A nanobody against the RRM domain of human hnRNP M

The starting design is a nanobody that sits against the helical side of an RNA recognition motif (RRM) from human heterogeneous nuclear ribonucleoprotein M, with its CDR3 loop running along a neighboring strand.

Target sequence: STVFVANLDYKVGWKKLKEVFSMAGVVVRADILEDKDGKSRGIGTVTFEQSIEAVQAISMFNGQLLFDRPMHVKMDER

Starting nanobody: AVQLQASGGGFVQPGGSLRLSCAASGFTYSTIFDGWFRQAPGKEREFVSSISWSGSTTNYADSVKGRFTISRDNSKNTVYLQMNSLRAEDTATYYCAKLVITPGGTLEMYWGQGTQVTVSS

This is the structural model for those sequences.
Amino acid sequence: STVFVANLDYKVGWKKLKEVFSMAGVVVRADILEDKDGKSRGIGTVTFEQSIEAVQAISMFNGQLLFDRPMHVKMDER
Amino acid sequence: AVQLQASGGGFVQPGGSLRLSCAASGFTYSTIFDGWFRQAPGKEREFVSSISWSGSTTNYADSVKGRFTISRDNSKNTVYLQMNSLRAEDTATYYCAKLVITPGGTLEMYWGQGTQVTVSS
Repeated sequence: STVFVANLDYKVGWKKLKEVFSMAGVVVRADILEDKDGKSRGIGTVTFEQSIEAVQAISMFNGQLLFDRPMHVKMDER
Repeated sequence: AVQLQASGGGFVQPGGSLRLSCAASGFTYSTIFDGWFRQAPGKEREFVSSISWSGSTTNYADSVKGRFTISRDNSKNTVYLQMNSLRAEDTATYYCAKLVITPGGTLEMYWGQGTQVTVSS
């Protein structure tokens, strides 16, 4: 029930990611992946309570611009 | 200028009910979701409920499921939160929010100023 989010503007922190994705479902956890220097990689994950919420988030947000950058949202299959 | 006006808060005893309203004005943008968040003093703002533009999809935090109901009246540009069986833990400032696609094509979140809900014996 986790989605992978790529191509995020570097200004997108975990709080903004959580606020936006909470509209599509109950977000358990949102994270921004950082490099070894602690800087955003433009990549994050959002974990929902239910798989249907993750599917809905992909449907609603994949390709949508956030800070003028199109987000790439897909199911985290790792 | 876009504006969200939340109202309907108040003082109520445990077990009581309140109905919050969020009236939107000045929006020419495509709405994706409307929602309610709440924040108690000293705590992080937390998600309460959301509803899609069509009304067909609703979401609720586990702490409010079965007690709160979100709804919308698109002819009045207004979203409602019916809060039943209120508990002391529901005491917070309640904020409505609107997630839209701007004319420039980007997602934006707009917030109302909040309305206070106090549940106490």

Numbering is sequential along each chain, not by an antibody scheme, and residues belong to the binder unless marked as the target's. F33, S50, L99 and M109 gather around target M23. L107 rests on target F61 and Q64 and pairs its backbone with that of target L65, while T106 hydrogen bonds to the main chain nearby. All structures here are models, and every effect on binding comes from a computed assessment of the interface, not from an experiment.

The first candidate, G104->S, ranks about level with the starting design and is not kept. Glycine only grazes target L65, and serine stays similarly peripheral beside target L65 and D68.

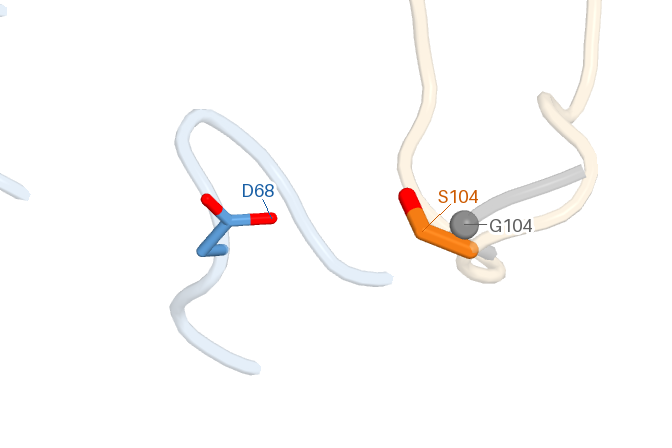
G104->S beside target D68, with the old side chain in gray, the new one in orange and target residues in blue. Here and below, any dashes link polar atoms that lie close in one sampled model; the text goes by what most predictions agree on, which may be fewer bonds.

T106->N scores slightly above the start and becomes the best design so far. Threonine hydrogen bonds to the backbone of target L65 and F67. Asparagine still leans on target L65, but bonds to the backbone of target F67 and D68 and to that aspartate's side chain. The longer reach of the amide may explain the small gain.

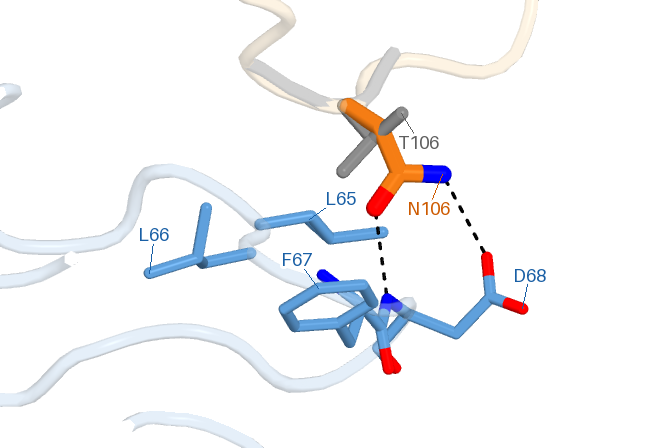
T106->N with target L65, L66, F67 and D68.

N106->R gives a poorer predicted binder, so asparagine stays. Arginine forms a salt bridge with target D68 but gives up the hydrogen bonds to the loop's backbone. An exposed charge pair apparently does not repay the loss of that close polar fit.

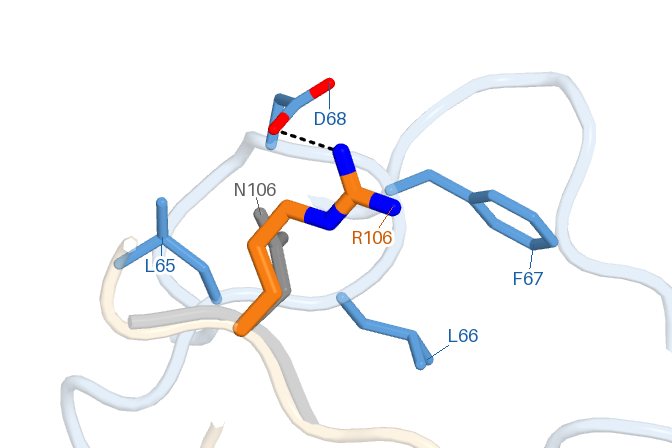
N106->R with target L65, L66, F67 and D68.

The double mutation A97->Y/L99->Y ranks far lower than the best design so far and is dropped. A97 lies just within reach of target M23, and L99 fits against target M23 and F61. With the tyrosines, the complex cannot be modelled reliably. Crowding around the methionine is plausible, though neither mutation can be singled out.

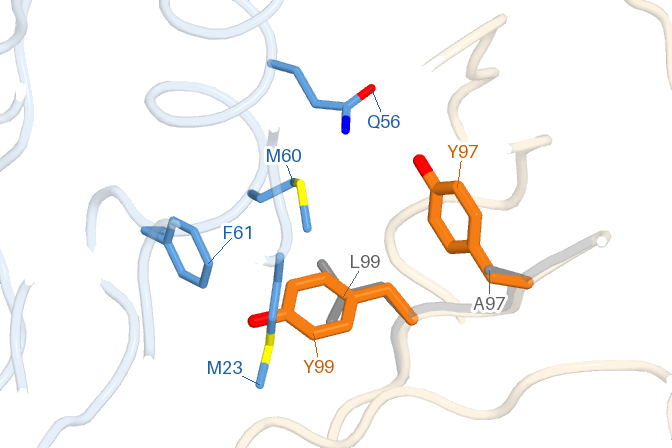
A97->Y/L99->Y with target M23, Q56, M60 and F61, the old binder laid onto the new pose.

F33->Y/P103->S/G104->S is a better predicted binder, and all three mutations are carried forward. Y33 keeps the ring's contact with target M23 and M60, leaves target A24, and adds a hydrogen bond to target Q56. Position 103 has no lasting contact before or after, and 104 remains marginal. In the framework, E44 gains a salt bridge with target K18, F47 shifts onto target M23 and A24, and D62 no longer sits near the like charge of target E49. Since G104->S alone made little difference earlier, the other two mutations are likelier sources, but their effects are not separated.

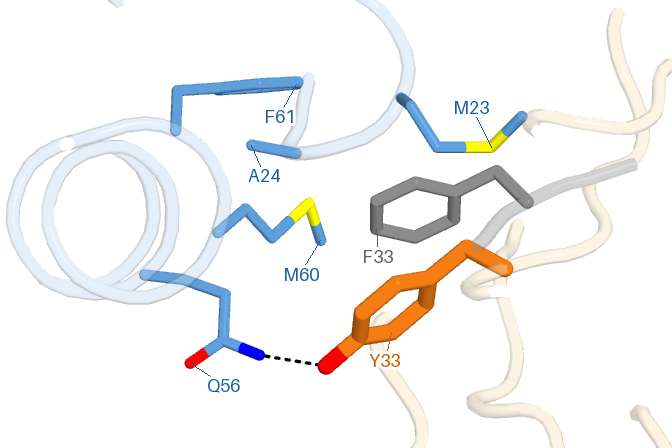
F33->Y with target M23, A24, Q56, M60 and F61.

G35->Q/S50->M/L107->Y scores far below this new best and is discarded. Beforehand, G35 brushes target M23, S50 hydrogen bonds to that residue's backbone, and L107 lies on target F61 and Q64. The candidate has no dependable placement, so its contacts are unknown. All three replacements are larger, and methionine lacks serine's hydroxyl, which suggests an overfilled interface or a lost polar anchor.

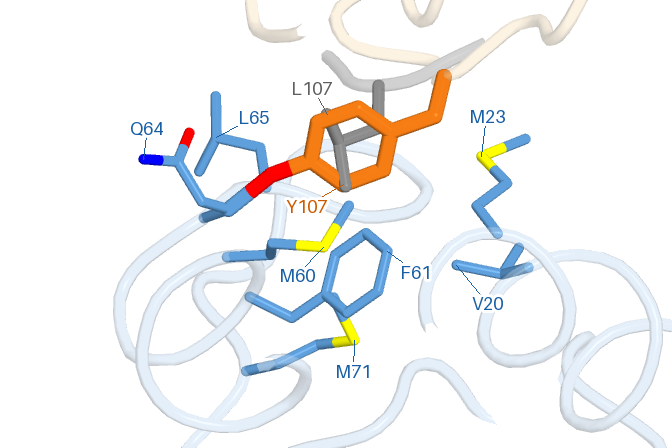
L107->Y with target V20, M23, M60, F61, Q64, L65 and M71.

With I32->F/T102->V, the design ranks slightly higher and becomes the best so far. Isoleucine has no persistent contact, whereas phenylalanine reaches target M60 and Q64. Position 102 stays out of the interface. The added aromatic packing is the likelier contributor, perhaps partly offset as M109 loses its packing against target V20 and W111 against target E19.

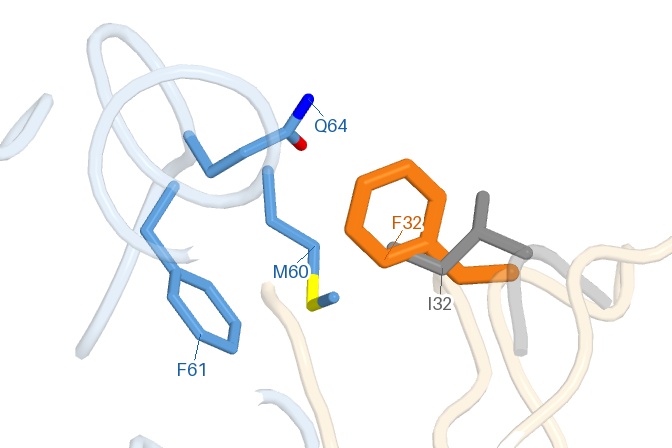
I32->F with target M60, F61 and Q64.

N59->Y/S104->F leaves the ranking about where it was and is not adopted. Tyrosine extends the contact at 59 from target Q56 to target M60 as well, but phenylalanine at 104 only skims target L65 and D68, as serine does. Packing lost at F47, D62 and N106 may cancel any benefit.

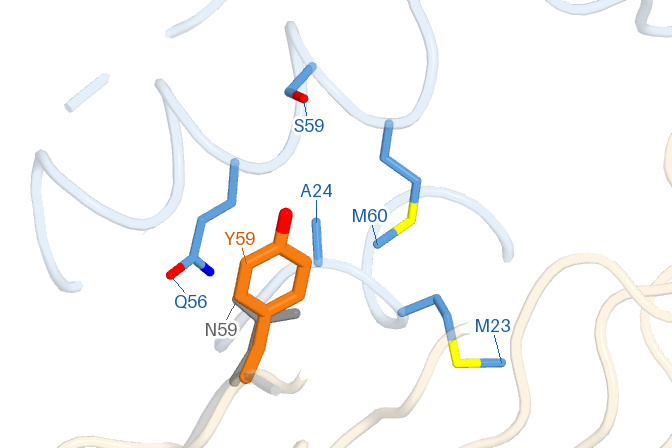
N59->Y with target M23, A24, Q56, S59 and M60.

The reversion N106->T scores on a par with the best design so far, which keeps N106. Threonine loses the bond to the side chain of target D68 but engages the backbone of target L65, F67 and D68, while S104 picks up the aspartate. That compensation, unavailable with the original glycine at 104, may be why asparagine's earlier edge disappears.

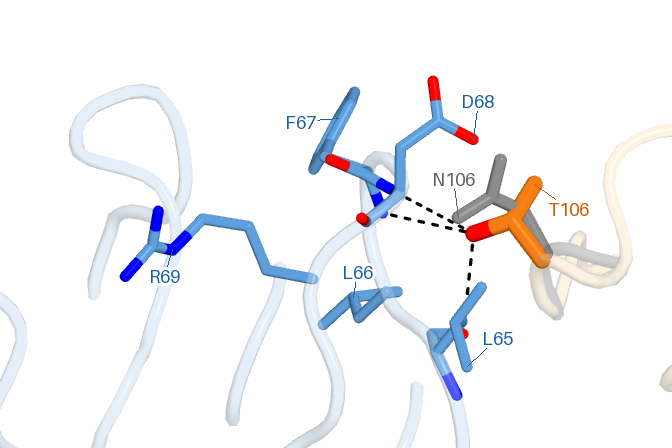
N106->T with target L65, L66, F67, D68 and R69.

D34->W ranks lower and is set aside. Both residues make only glancing contact with target M23, and the candidate even gains interactions elsewhere, so the contacts do not explain the result.

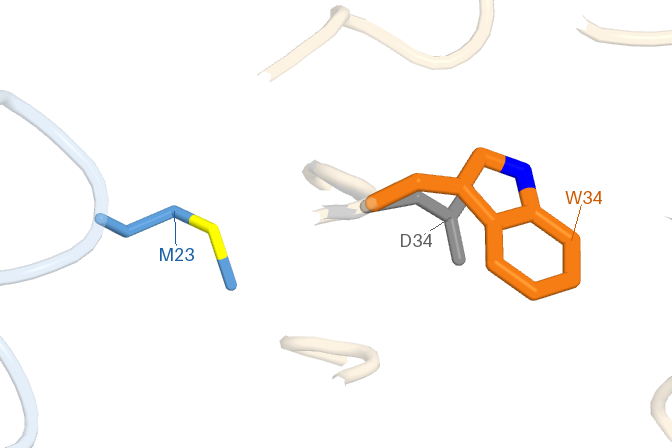
D34->W beside target M23.

L107->F is a poorer predicted binder, and leucine is retained. The ring still touches target F61 and Q64 and adds target V20, but the backbone pairing with target L65 gives way to a hydrogen bond from the binder's backbone to target K16. F32 also leaves target M60, and E44 loses its salt bridge. The bulkier side chain seems to push CDR3 out of register with the target strand.

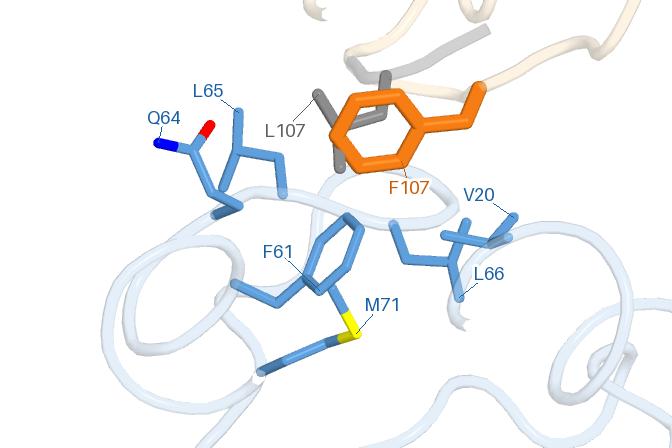
L107->F with target V20, F61, Q64, L65, L66 and M71.

Y33->F/N106->S ranks about equal to the best design so far, which stands. Phenylalanine covers target M23 and M60 just as tyrosine does; by this stage Y33 no longer shows its bond to target Q56, so the hydroxyl appears dispensable. Serine at 106 lets go of target F67 but still bonds to both the backbone and the side chain of target D68.

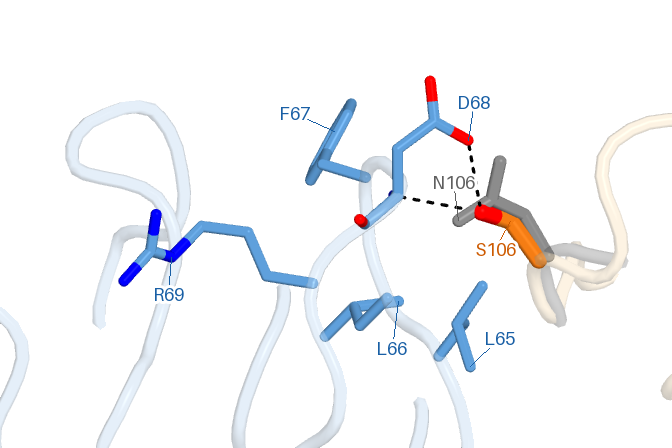
N106->S with target L65, L66, F67, D68 and R69.

Y33->F/G105->S/N106->D scores below the best design so far and is not kept. Position 33 holds its contacts, and S105 gains backbone bonds to target F67 and D68 that glycine lacked. D106, however, abandons asparagine's hydrogen bonds to that loop for a salt bridge with target K16, while the E44 salt bridge and the contact of L107 with target Q64 disappear. Aspartate's charged side chain cannot donate hydrogen bonds and may be repelled by target D68, though losing the flexible glycine could also matter.

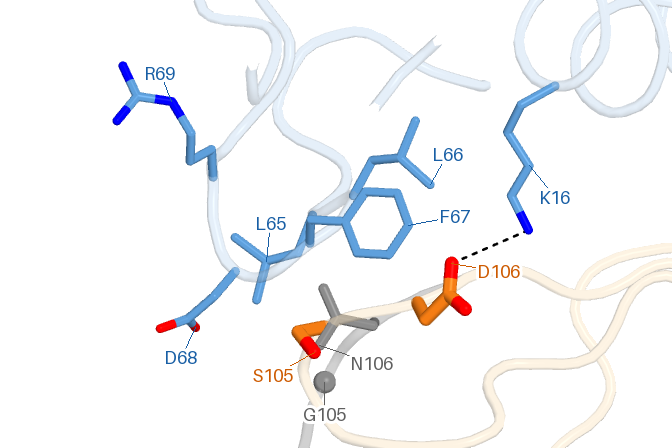
G105->S/N106->D with target K16, L65, L66, F67, D68 and R69.

On its own, N106->S makes no clear difference to the ranking, and asparagine remains. Serine again trades away target F67 while holding target L65 and D68, and S104 adds a bond to the aspartate. The similar result with and without Y33->F supports the idea that either ring serves at 33.

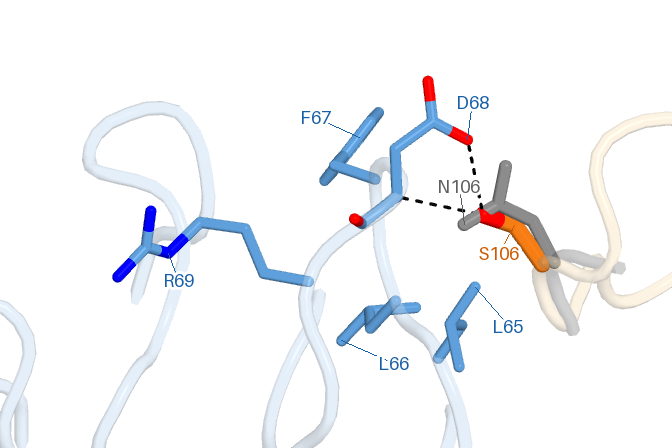
N106->S beside target L65, L66, F67, D68 and R69.

F32->L/Y33->F/N106->T is a far poorer predicted binder and is dropped. Leucine at 32 keeps target M60 but loses target Q64. F33 still covers target M23 and M60, and T106 bonds to the target backbone as it did before. In the framework, F37 comes away from target S22 and M23, and E44 from target K18. Because the mutations at 33 and 106 are tolerated in other candidates, suspicion falls on F32->L, although the combination may be responsible.

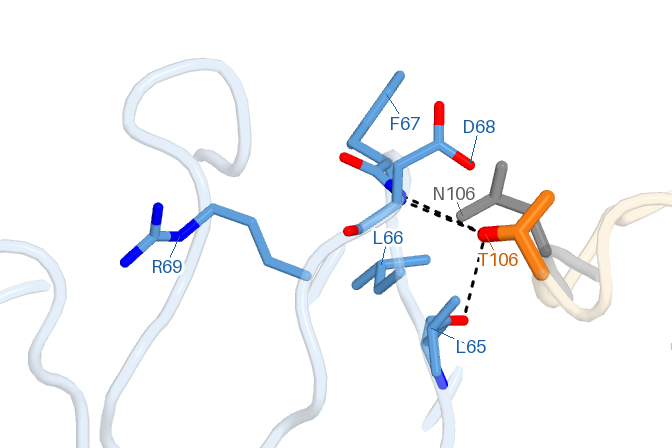
N106->T beside target L65, L66, F67, D68 and R69.

G35->Y ranks far lower and is discarded. Glycine sits at the fringe of target M23, whereas tyrosine meets target N7 and hydrogen bonds to target H72, with the nanobody docked differently. The original arrangement probably has no room for a large side chain here.

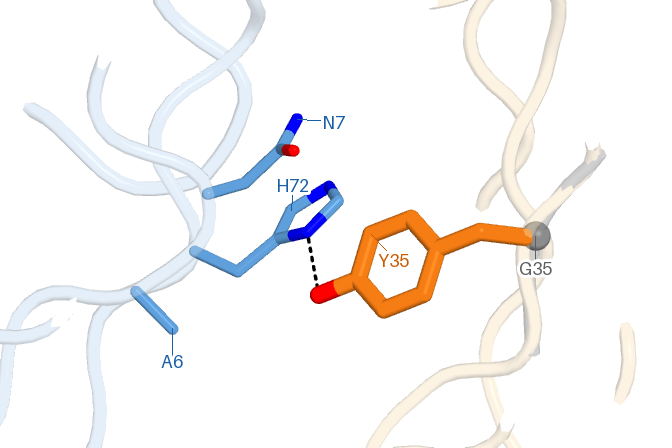
G35->Y with target A6, N7 and H72, the old binder laid onto the new pose.

The best design overall carries I32->F/F33->Y/T102->V/P103->S/G104->S/T106->N. It is a far better predicted binder than the start, and its interface is modelled with confidence.

Final nanobody: AVQLQASGGGFVQPGGSLRLSCAASGFTYSTFYDGWFRQAPGKEREFVSSISWSGSTTNYADSVKGRFTISRDNSKNTVYLQMNSLRAEDTATYYCAKLVIVSSGNLEMYWGQGTQVTVSS

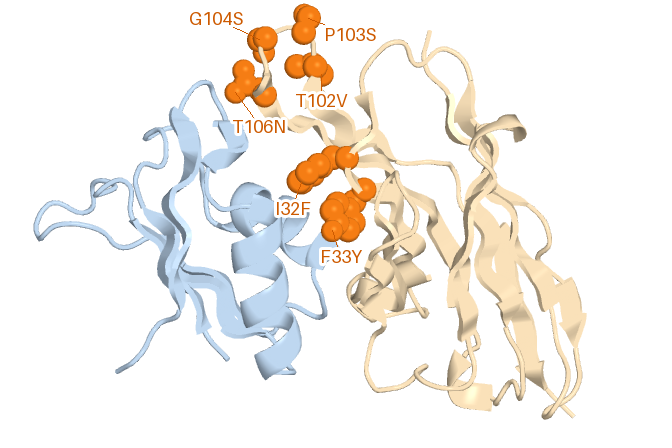
The final complex, with the target in pale blue, the binder in pale orange and side chains that differ from the start as orange spheres.

The predictions favor a binder that encloses target M23 and covers the adjoining hydrophobic patch at target M60 and F61. That means tyrosine or phenylalanine at 33, probably an aromatic ring at 32, and the nonpolar side chains of F37, F47, L99 and M109, with S50 bonding to the target backbone. Leucine suits 107, where it allows backbone pairing with target L65. At 106, a small, neutral hydrogen bond donor (asparagine, threonine or serine) fits the loop at target F67 and D68. A salt bridge from E44 to target K18 accompanies the highest-ranking designs, while positions 102 to 104 make little direct contact.

The predictions disfavor a bulky residue at 35, tryptophan at 34, an aromatic ring at 107, paired tyrosines at 97 and 99, and arginine or, less certainly, aspartate at 106. New contacts appear to be worth little when they cost the existing backbone hydrogen bonds or the close fit around target M23.